Engineer: The target is an HTH cro/C1-type domain-containing protein from Mycobacteriales: MLIGVVADSRPEGDTRQEHNEGDALTPRQSAAAIFSRRLSDLISESVVSTEDGSTRSLTLYSLAQHLELAYPDVPVSQSGLYRLIHGEAIPRLDLIIALARVFDVPPEYFVTAEDNS

The starting binder is this nanobody, numbered sequentially along its chain: EVQLVESGGGLVQPGGSLRLSCAASGFTFSSYDMGWFRQAPGQEREFVALILAIGGITDYEDSAKGRFTISRDNAKNTVYLQMNSLKPEDTGVYFCAAGKKGGPDADDVDYWGQGTQVTVSS

Folding the sequences together gives this model.
Amino acid sequence: MLIGVVADSRPEGDTRQEHNEGDALTPRQSAAAIFSRRLSDLISESVVSTEDGSTRSLTLYSLAQHLELAYPDVPVSQSGLYRLIHGEAIPRLDLIIALARVFDVPPEYFVTAEDNS
Amino acid sequence: EVQLVESGGGLVQPGGSLRLSCAASGFTFSSYDMGWFRQAPGQEREFVALILAIGGITDYEDSAKGRFTISRDNAKNTVYLQMNSLKPEDTGVYFCAAGKKGGPDADDVDYWGQGTQVTVSS
Repeated sequence: MLIGVVADSRPEGDTRQEHNEGDALTPRQSAAAIFSRRLSDLISESVVSTEDGSTRSLTLYSLAQHLELAYPDVPVSQSGLYRLIHGEAIPRLDLIIALARVFDVPPEYFVTAEDNS
Repeated sequence: EVQLVESGGGLVQPGGSLRLSCAASGFTFSSYDMGWFRQAPGQEREFVALILAIGGITDYEDSAKGRFTISRDNAKNTVYLQMNSLKPEDTGVYFCAAGKKGGPDADDVDYWGQGTQVTVSS
């Protein structure tokens, strides 16, 4: 089951695949997908207070600026965050720690699937 | 064939509002990041706003923050840009943009619309 028969409990769901076969994700693909989903969930649920007391959605630009100011020793850029959100990269451990502090979640949040918790 | 058709541009006084629309066809709209870029005469296309397919996450260039709101309606295959508190420096041709891996870099855009003119005159 663990080794690639994913379909029963945790498959990538409805296959949009034109084939009849579902594919298990590699550990790297799983890490990228989990991190992307977790980060996007946190961003989409977050708001930023403005000077006039109103609130606004958190953006990748604002997050990158905040990380740059708060954690200057952690190399991250806006374009890097976009690649992570698109599932094209996996994060470094220091970035996971910084994001956990920013969002006040445990670091393992970024490496555990939603349904698993 | 991919098509992006912008509408809603026009002439407006400073402080006014416009709502741009971009109707998309020829691709799976819900899987694409959508955005707006603008181009003033003699300038390169500049990023204005982006809305990702995942999570509806938005991003804006600095001067647009707090004034512009990007949104999308996947049922209508349409992306919108609500522009409030318009300034003369917002003048330009506004292009709808679509990309599978979108971002603020114009090089990440897969498809462009023809553009709609926005003029903010004092």

Analyst: All structures and binding outcomes here are computed, reflecting predicted interface quality with no experiment behind them.

Engineer: What does D59→L do in the binder's CDR2?

Analyst: Predicted binding is weaker. D59 hydrogen-bonds to the target's Q78, Y82 and Y61 backbone, and rests against T59 and Y61. Leucine's side chain cannot form those bonds, which may be why the mutant has no reliable placement on the target.

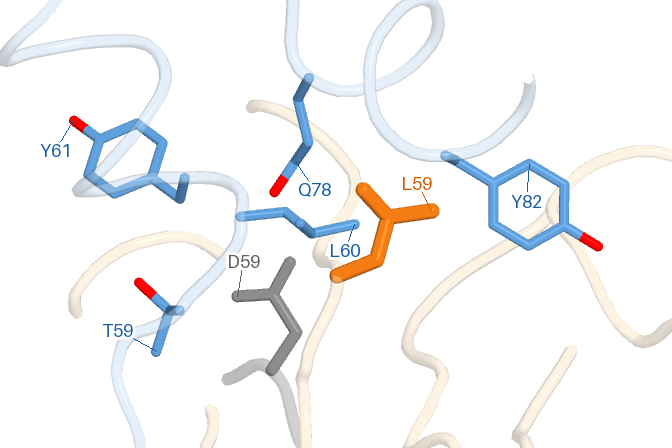
D59→L, with the old side chain gray, the new one orange, and target residues including Y61, Q78 and Y82 blue. Each close-up shows one of several predicted models, with close polar atoms joined by dashes; the text counts only contacts that most of the models share.

Engineer: What about G102→V in CDR3?

Analyst: It ranks lower than the start. Glycine only grazes the target's Y82 and H86, and with valine the binding arrangement is uncertain. Valine branches right beside the backbone, so it may restrict the shape of the loop.

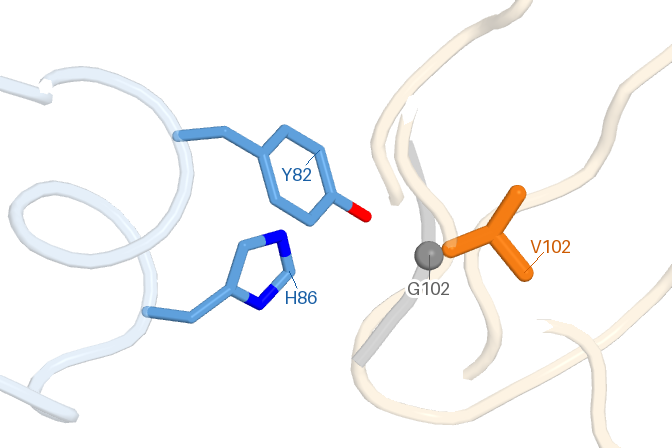
G102→V beside target Y82 and H86.

Engineer: And T58→Q/G103→R, spanning CDR2 and CDR3?

Analyst: Computed binding goes down. T58 lightly brushes the target's stretch from S57 to L60, while G103 just reaches target Y82. The double mutant cannot be placed with confidence, and this comparison cannot separate the two swaps.

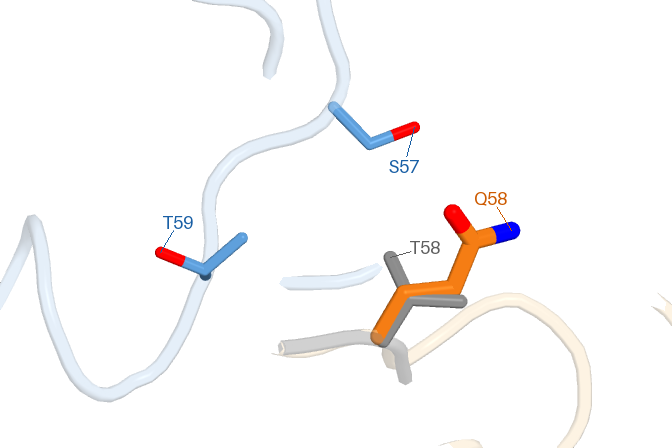
T58→Q overlaid on the earlier pose, near target S57 and T59.

Engineer: How does G103→R fare alone?

Analyst: Predicted affinity falls. A long, charged side chain replaces the glycine that skims target Y82, and no dependable complex emerges. This swap is therefore enough to set back the starting design, which remains the current lead.

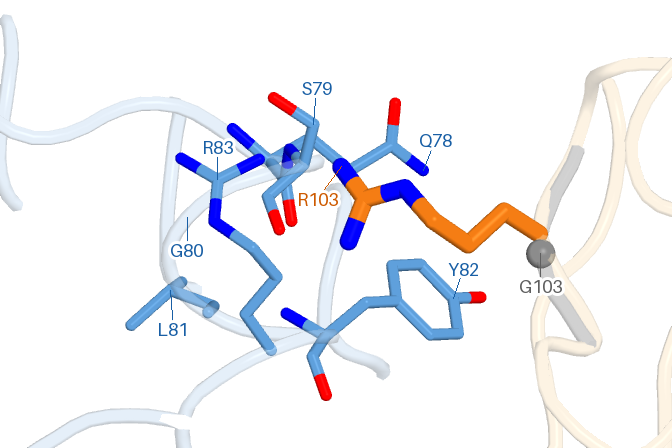
G103→R overlaid on the earlier pose, with target residues Q78 through R83.

Engineer: What happens with L52→P in CDR2?

Analyst: That mutant ranks lower. L52 lies against the target's Y82, whereas the proline version has no clear docking position. Proline shortens the side chain's reach and constrains the backbone, and either effect could matter.

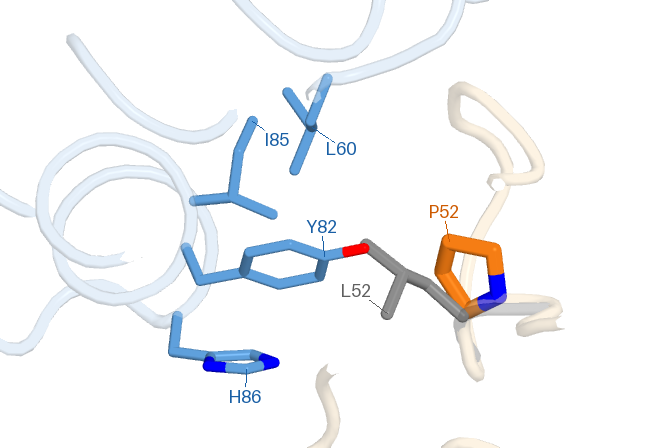
L52→P superimposed on the earlier pose, near target L60, Y82, I85 and H86.

Engineer: How about L52→M/G102→N?

Analyst: Predicted binding is weaker than for the start. Flexible methionine replaces the leucine against target Y82, and polar asparagine replaces the glycine near target Y82 and H86. The resulting complex is too uncertain to read, and neither swap can be blamed individually.

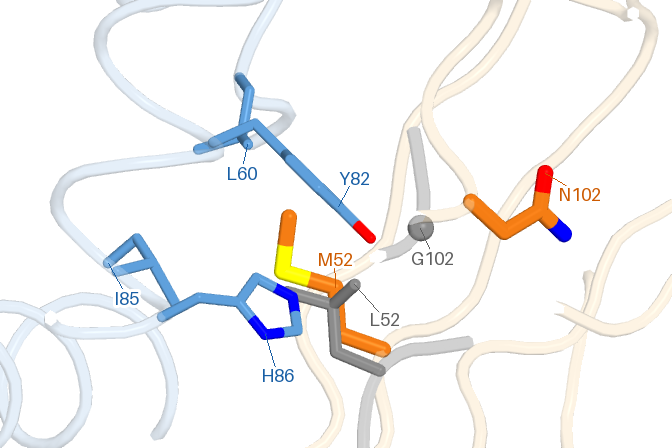
L52→M/G102→N with target L60, Y82, I85 and H86.

Engineer: What comes of T58→Q/G102→L?

Analyst: Computed binding goes up, and this mutant becomes the current lead. Q58 brushes the target's S57 to L60 as lightly as threonine does. L102 gains a hydrogen bond from its own backbone to target H86. Meanwhile, the binder's D33 loses its bond to H86, and its L52 now rests against H86 instead of Y82. The loops may be settling differently around the histidine, but the credit belongs to the pair.

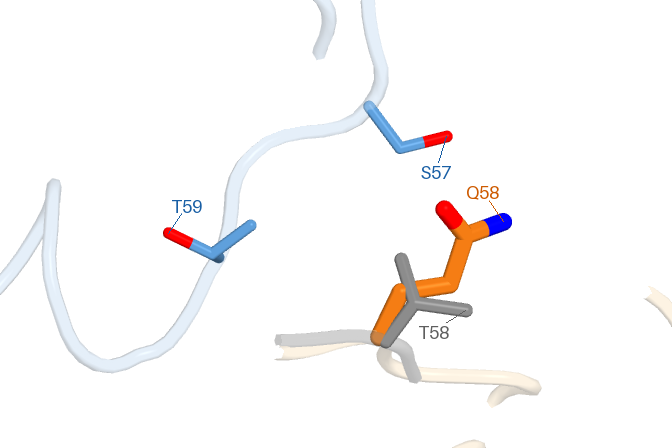
T58→Q alongside target S57 and T59.

Engineer: From that design, what does L52→Q do?

Analyst: Predicted affinity falls sharply. Leucine sits against target H86, and with glutamine the binder has no trustworthy placement. A polar amide probably suits this largely aromatic patch less well than a hydrophobic side chain does.

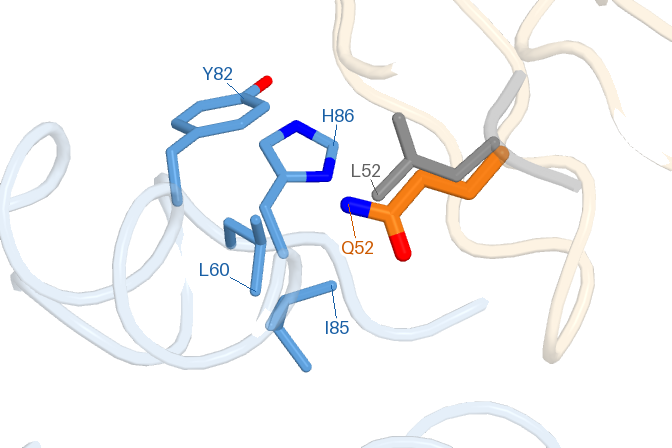
L52→Q overlaid on the earlier pose, near target L60, Y82, I85 and H86.

Engineer: And Q58→T, restoring the original residue?

Analyst: It ranks far below the current lead. The mutant retains L102 but no longer docks convincingly, so G102→L alone does not deliver the pair's gain. Q58 matters in this setting, although its faint contacts with target S57 through L60 do not explain why.

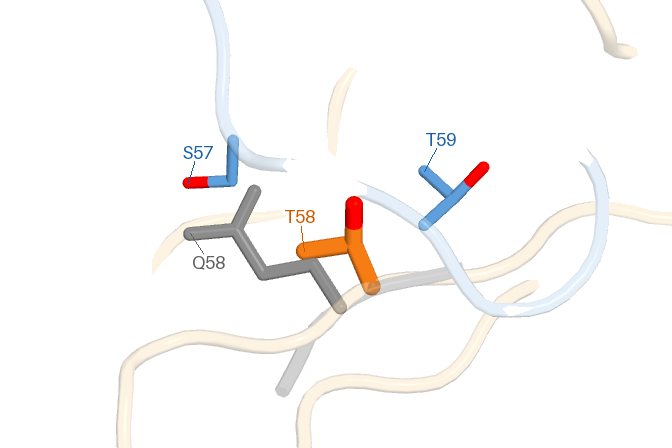
Q58→T alongside target S57 and T59.

Engineer: What about Q58→L/K101→L?

Analyst: Computed binding goes down a long way. In CDR3, K101 leans on the target's H86 and E88 and forms a salt bridge with E88. The leucines remove both that positive charge and the amide of the lightly contacting Q58, and the binding mode becomes unclear. Either loss could contribute.

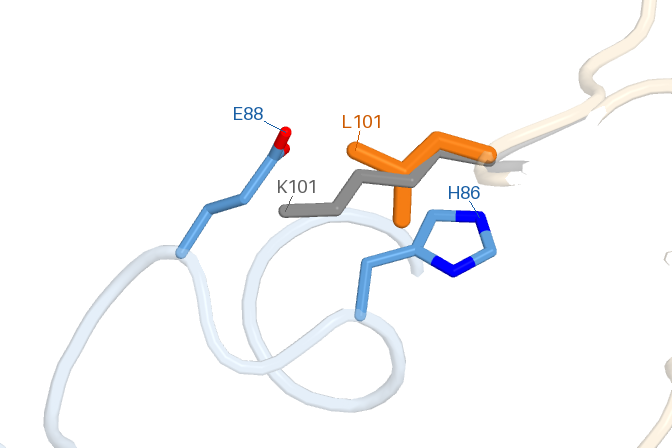
K101→L superimposed on the earlier pose, beside target H86 and E88.

Engineer: How does I57→L in CDR2 compare?

Analyst: Predicted binding is much weaker. I57 nestles against the target's S40, I43 and L60, while the leucine mutant lacks a credible fit. Both side chains are hydrophobic and equal in size, so the position of the branch seems to matter.

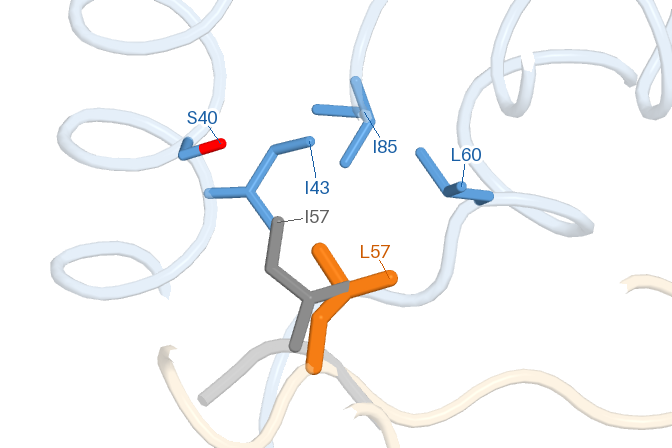
I57→L among target S40, I43, L60 and I85.

Engineer: What is the result of L50→Y/I54→D, both in CDR2?

Analyst: The mutant ranks far lower. L50 contacts target Y82 and I54 contacts target S40, but their replacements cannot be positioned reliably. Tyrosine might crowd the target's ring, or aspartate might bring a charge that is costly to bury. The two effects are not separated.

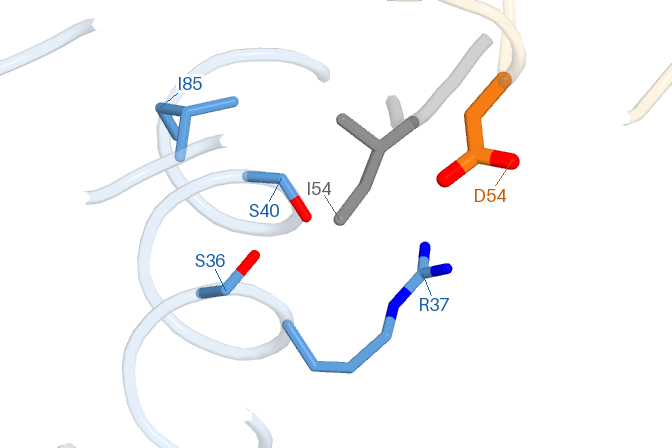
I54→D overlaid on the earlier pose, near target S36, R37, S40 and I85.

Engineer: What does K101→Y do?

Analyst: Predicted affinity drops steeply. Tyrosine could in principle stack with target H86, but it cannot replace lysine's salt bridge to target E88. No convincing complex forms, which is consistent with a role for the charge.

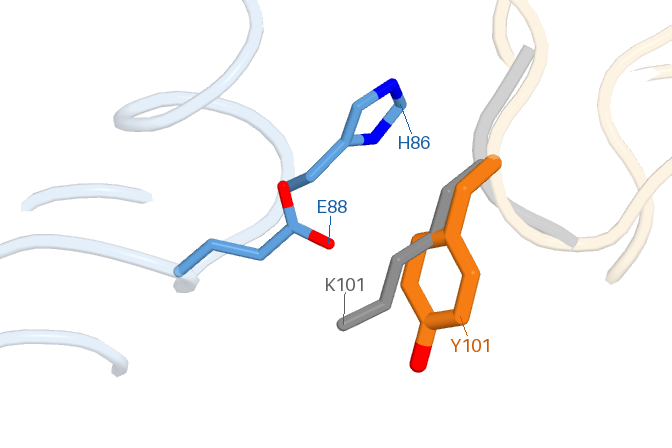
K101→Y overlaid on the earlier pose, beside target H86 and E88.

Engineer: And K101→R?

Analyst: Computed binding goes down heavily. Arginine keeps the positive charge, yet lysine's contacts with target H86 and E88 give way to an uncertain arrangement. Charge alone is apparently insufficient, and lysine's slim chain and compact tip may fit where arginine's broad, flat end does not.

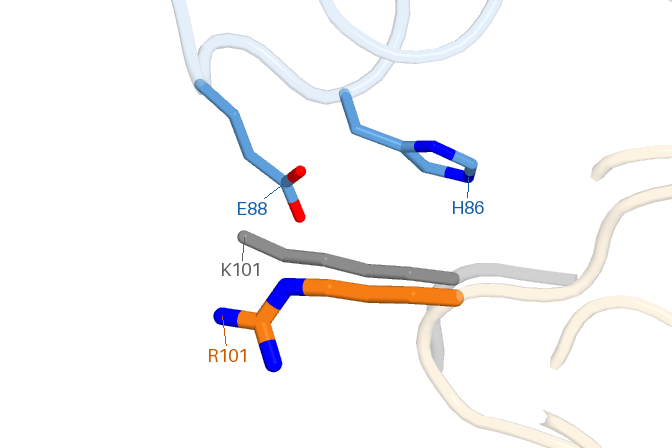
K101→R beside target H86 and E88.

Engineer: What happens with I54→Q?

Analyst: Predicted affinity rises, making this the current lead, with Q58 and L102 retained. Isoleucine simply rests against target S40. Glutamine keeps that contact and adds hydrogen bonds to the target's S36 and S40 side chains and to the S36 backbone. A neutral amide can both donate and accept hydrogen bonds, which plausibly suits a helix face bearing serines.

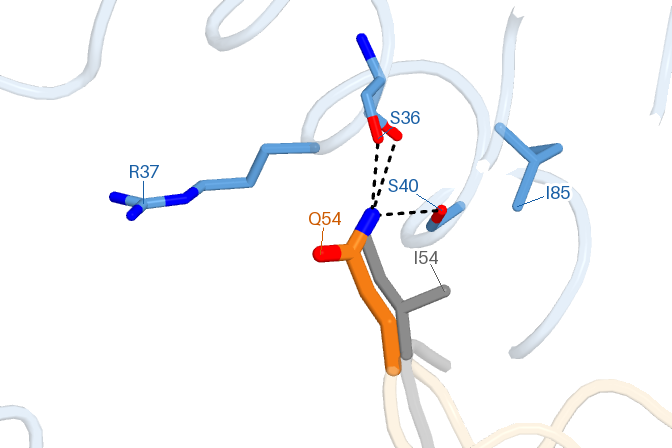
I54→Q with target S36, R37, S40 and I85.

Engineer: How does D59→S fare on that design?

Analyst: It ranks much lower. Aspartate bonds to the target's Q78, Y82 and Y61 backbone, and with serine the binder's position is unresolved. Serine is polar but shorter and uncharged. Taken with D59→L, this suggests that the site needs the carboxylate's reach and its ability to accept several bonds.

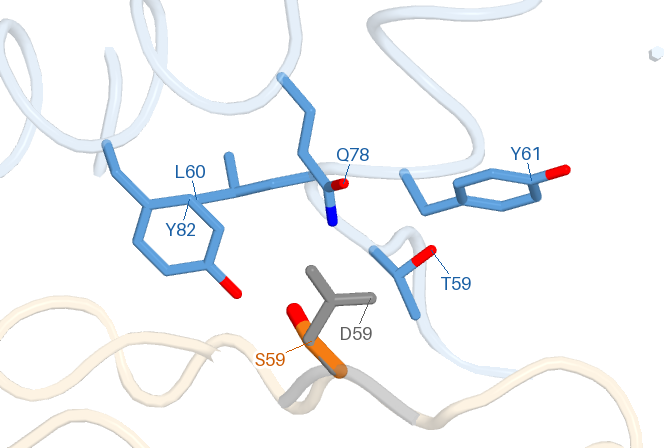
D59→S superimposed on the earlier pose, with target residues including Y61, Q78 and Y82.

Engineer: What about P104→L in CDR3?

Analyst: Predicted binding is far weaker. Proline sits against target Y82. Leucine keeps that contact and also reaches target Q78, while the binder's L52 regains its contact with Y82. These added contacts do not account for the decline. Perhaps proline's ring holds CDR3 in a useful shape.

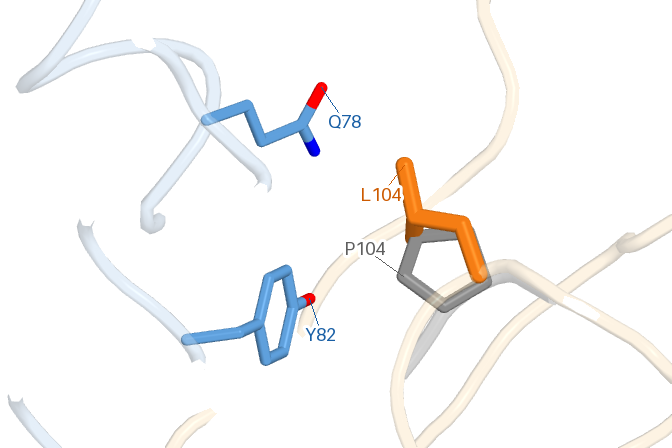
P104→L next to target Q78 and Y82.

Engineer: And K101→F?

Analyst: Predicted affinity falls greatly. Phenylalanine offers a hydrophobic ring in place of the lysine that lies along target H86 and pairs with E88, and the modelled complex is unreliable. Given the tyrosine and arginine results, both charge and shape probably count here.

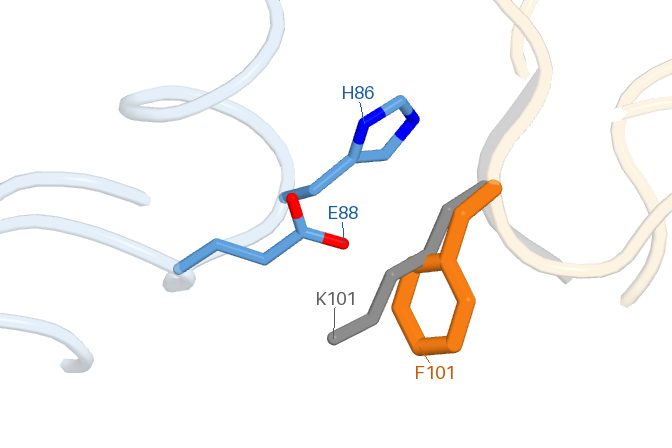
K101→F overlaid on the earlier pose, beside target H86 and E88.

Engineer: What does G103→R do in the current lead?

Analyst: Computed binding goes up, and the swap is kept. Where glycine only skims target Y82, arginine lies against it and forms a salt bridge with target E88. The binder's I57 also regains contact with target L60, and its K101 bonds to the backbone of target H86. The same swap ranks lower in the starting design, so its value depends on the surrounding sequence. Some combination of Q54, Q58 and L102 may position the loop to accommodate it.

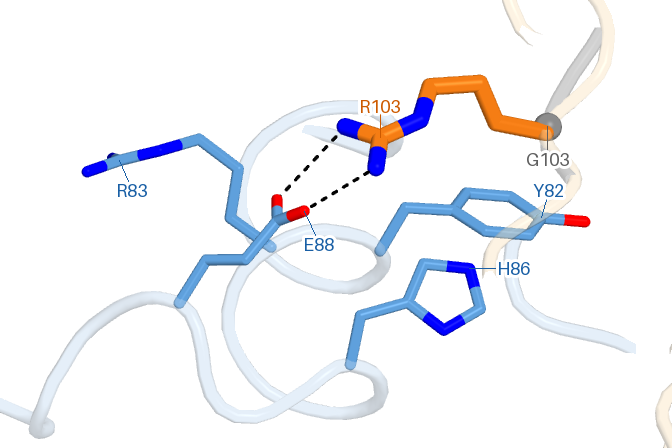
G103→R with target Y82, R83, H86 and E88.

Engineer: Which design ranks highest overall?

Analyst: The one carrying I54→Q/T58→Q/G102→L/G103→R, which ranks far above the start and has a confidently predicted interface: EVQLVESGGGLVQPGGSLRLSCAASGFTFSSYDMGWFRQAPGQEREFVALILAQGGIQDYEDSAKGRFTISRDNAKNTVYLQMNSLKPEDTGVYFCAAGKKLRPDADDVDYWGQGTQVTVSS

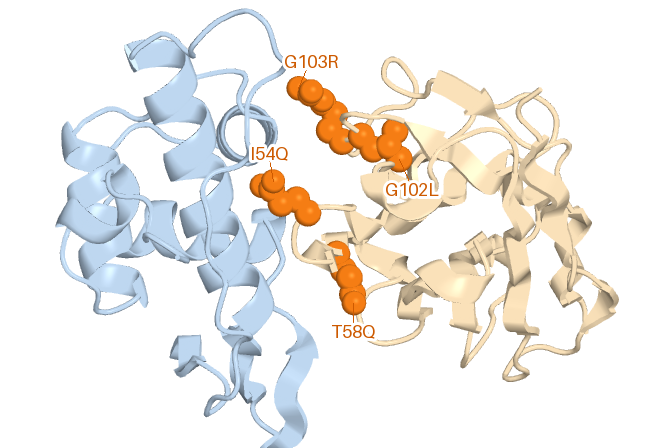
The whole final complex, with the target pale blue, the binder pale orange, and side chains that differ from the start as orange spheres.

Engineer: So what does this target want from a binder?

Analyst: The predictions favor close packing around the target's Y82 and H86, bordered by well-matched polar groups. In the binder's CDR2, that means leucines at 50 and 52 against the aromatic patch, and isoleucine at 57 against target S40, I43 and L60. Glutamine at 54 bonds to the target's S36 and S40, while aspartate at 59 ties together target T59, Q78, Y82 and the Y61 backbone. Glutamine at 58 is favored alongside L102 despite making little contact, and the framework's K65 rests on target Y61.

In CDR3, the predictions favor lysine at 101 and, once the other swaps are present, arginine at 103, both pairing with target E88. Leucine at 102 bonds to target H86 through its backbone, and proline at 104 sits against target Y82.

They disfavor giving up the binder's carboxylate at 59, putting proline or glutamine at 52, or trading the lysine at 101 for an aromatic ring. Even conservative swaps such as I57→L and K101→R carry large predicted costs, as does P104→L despite its extra contacts.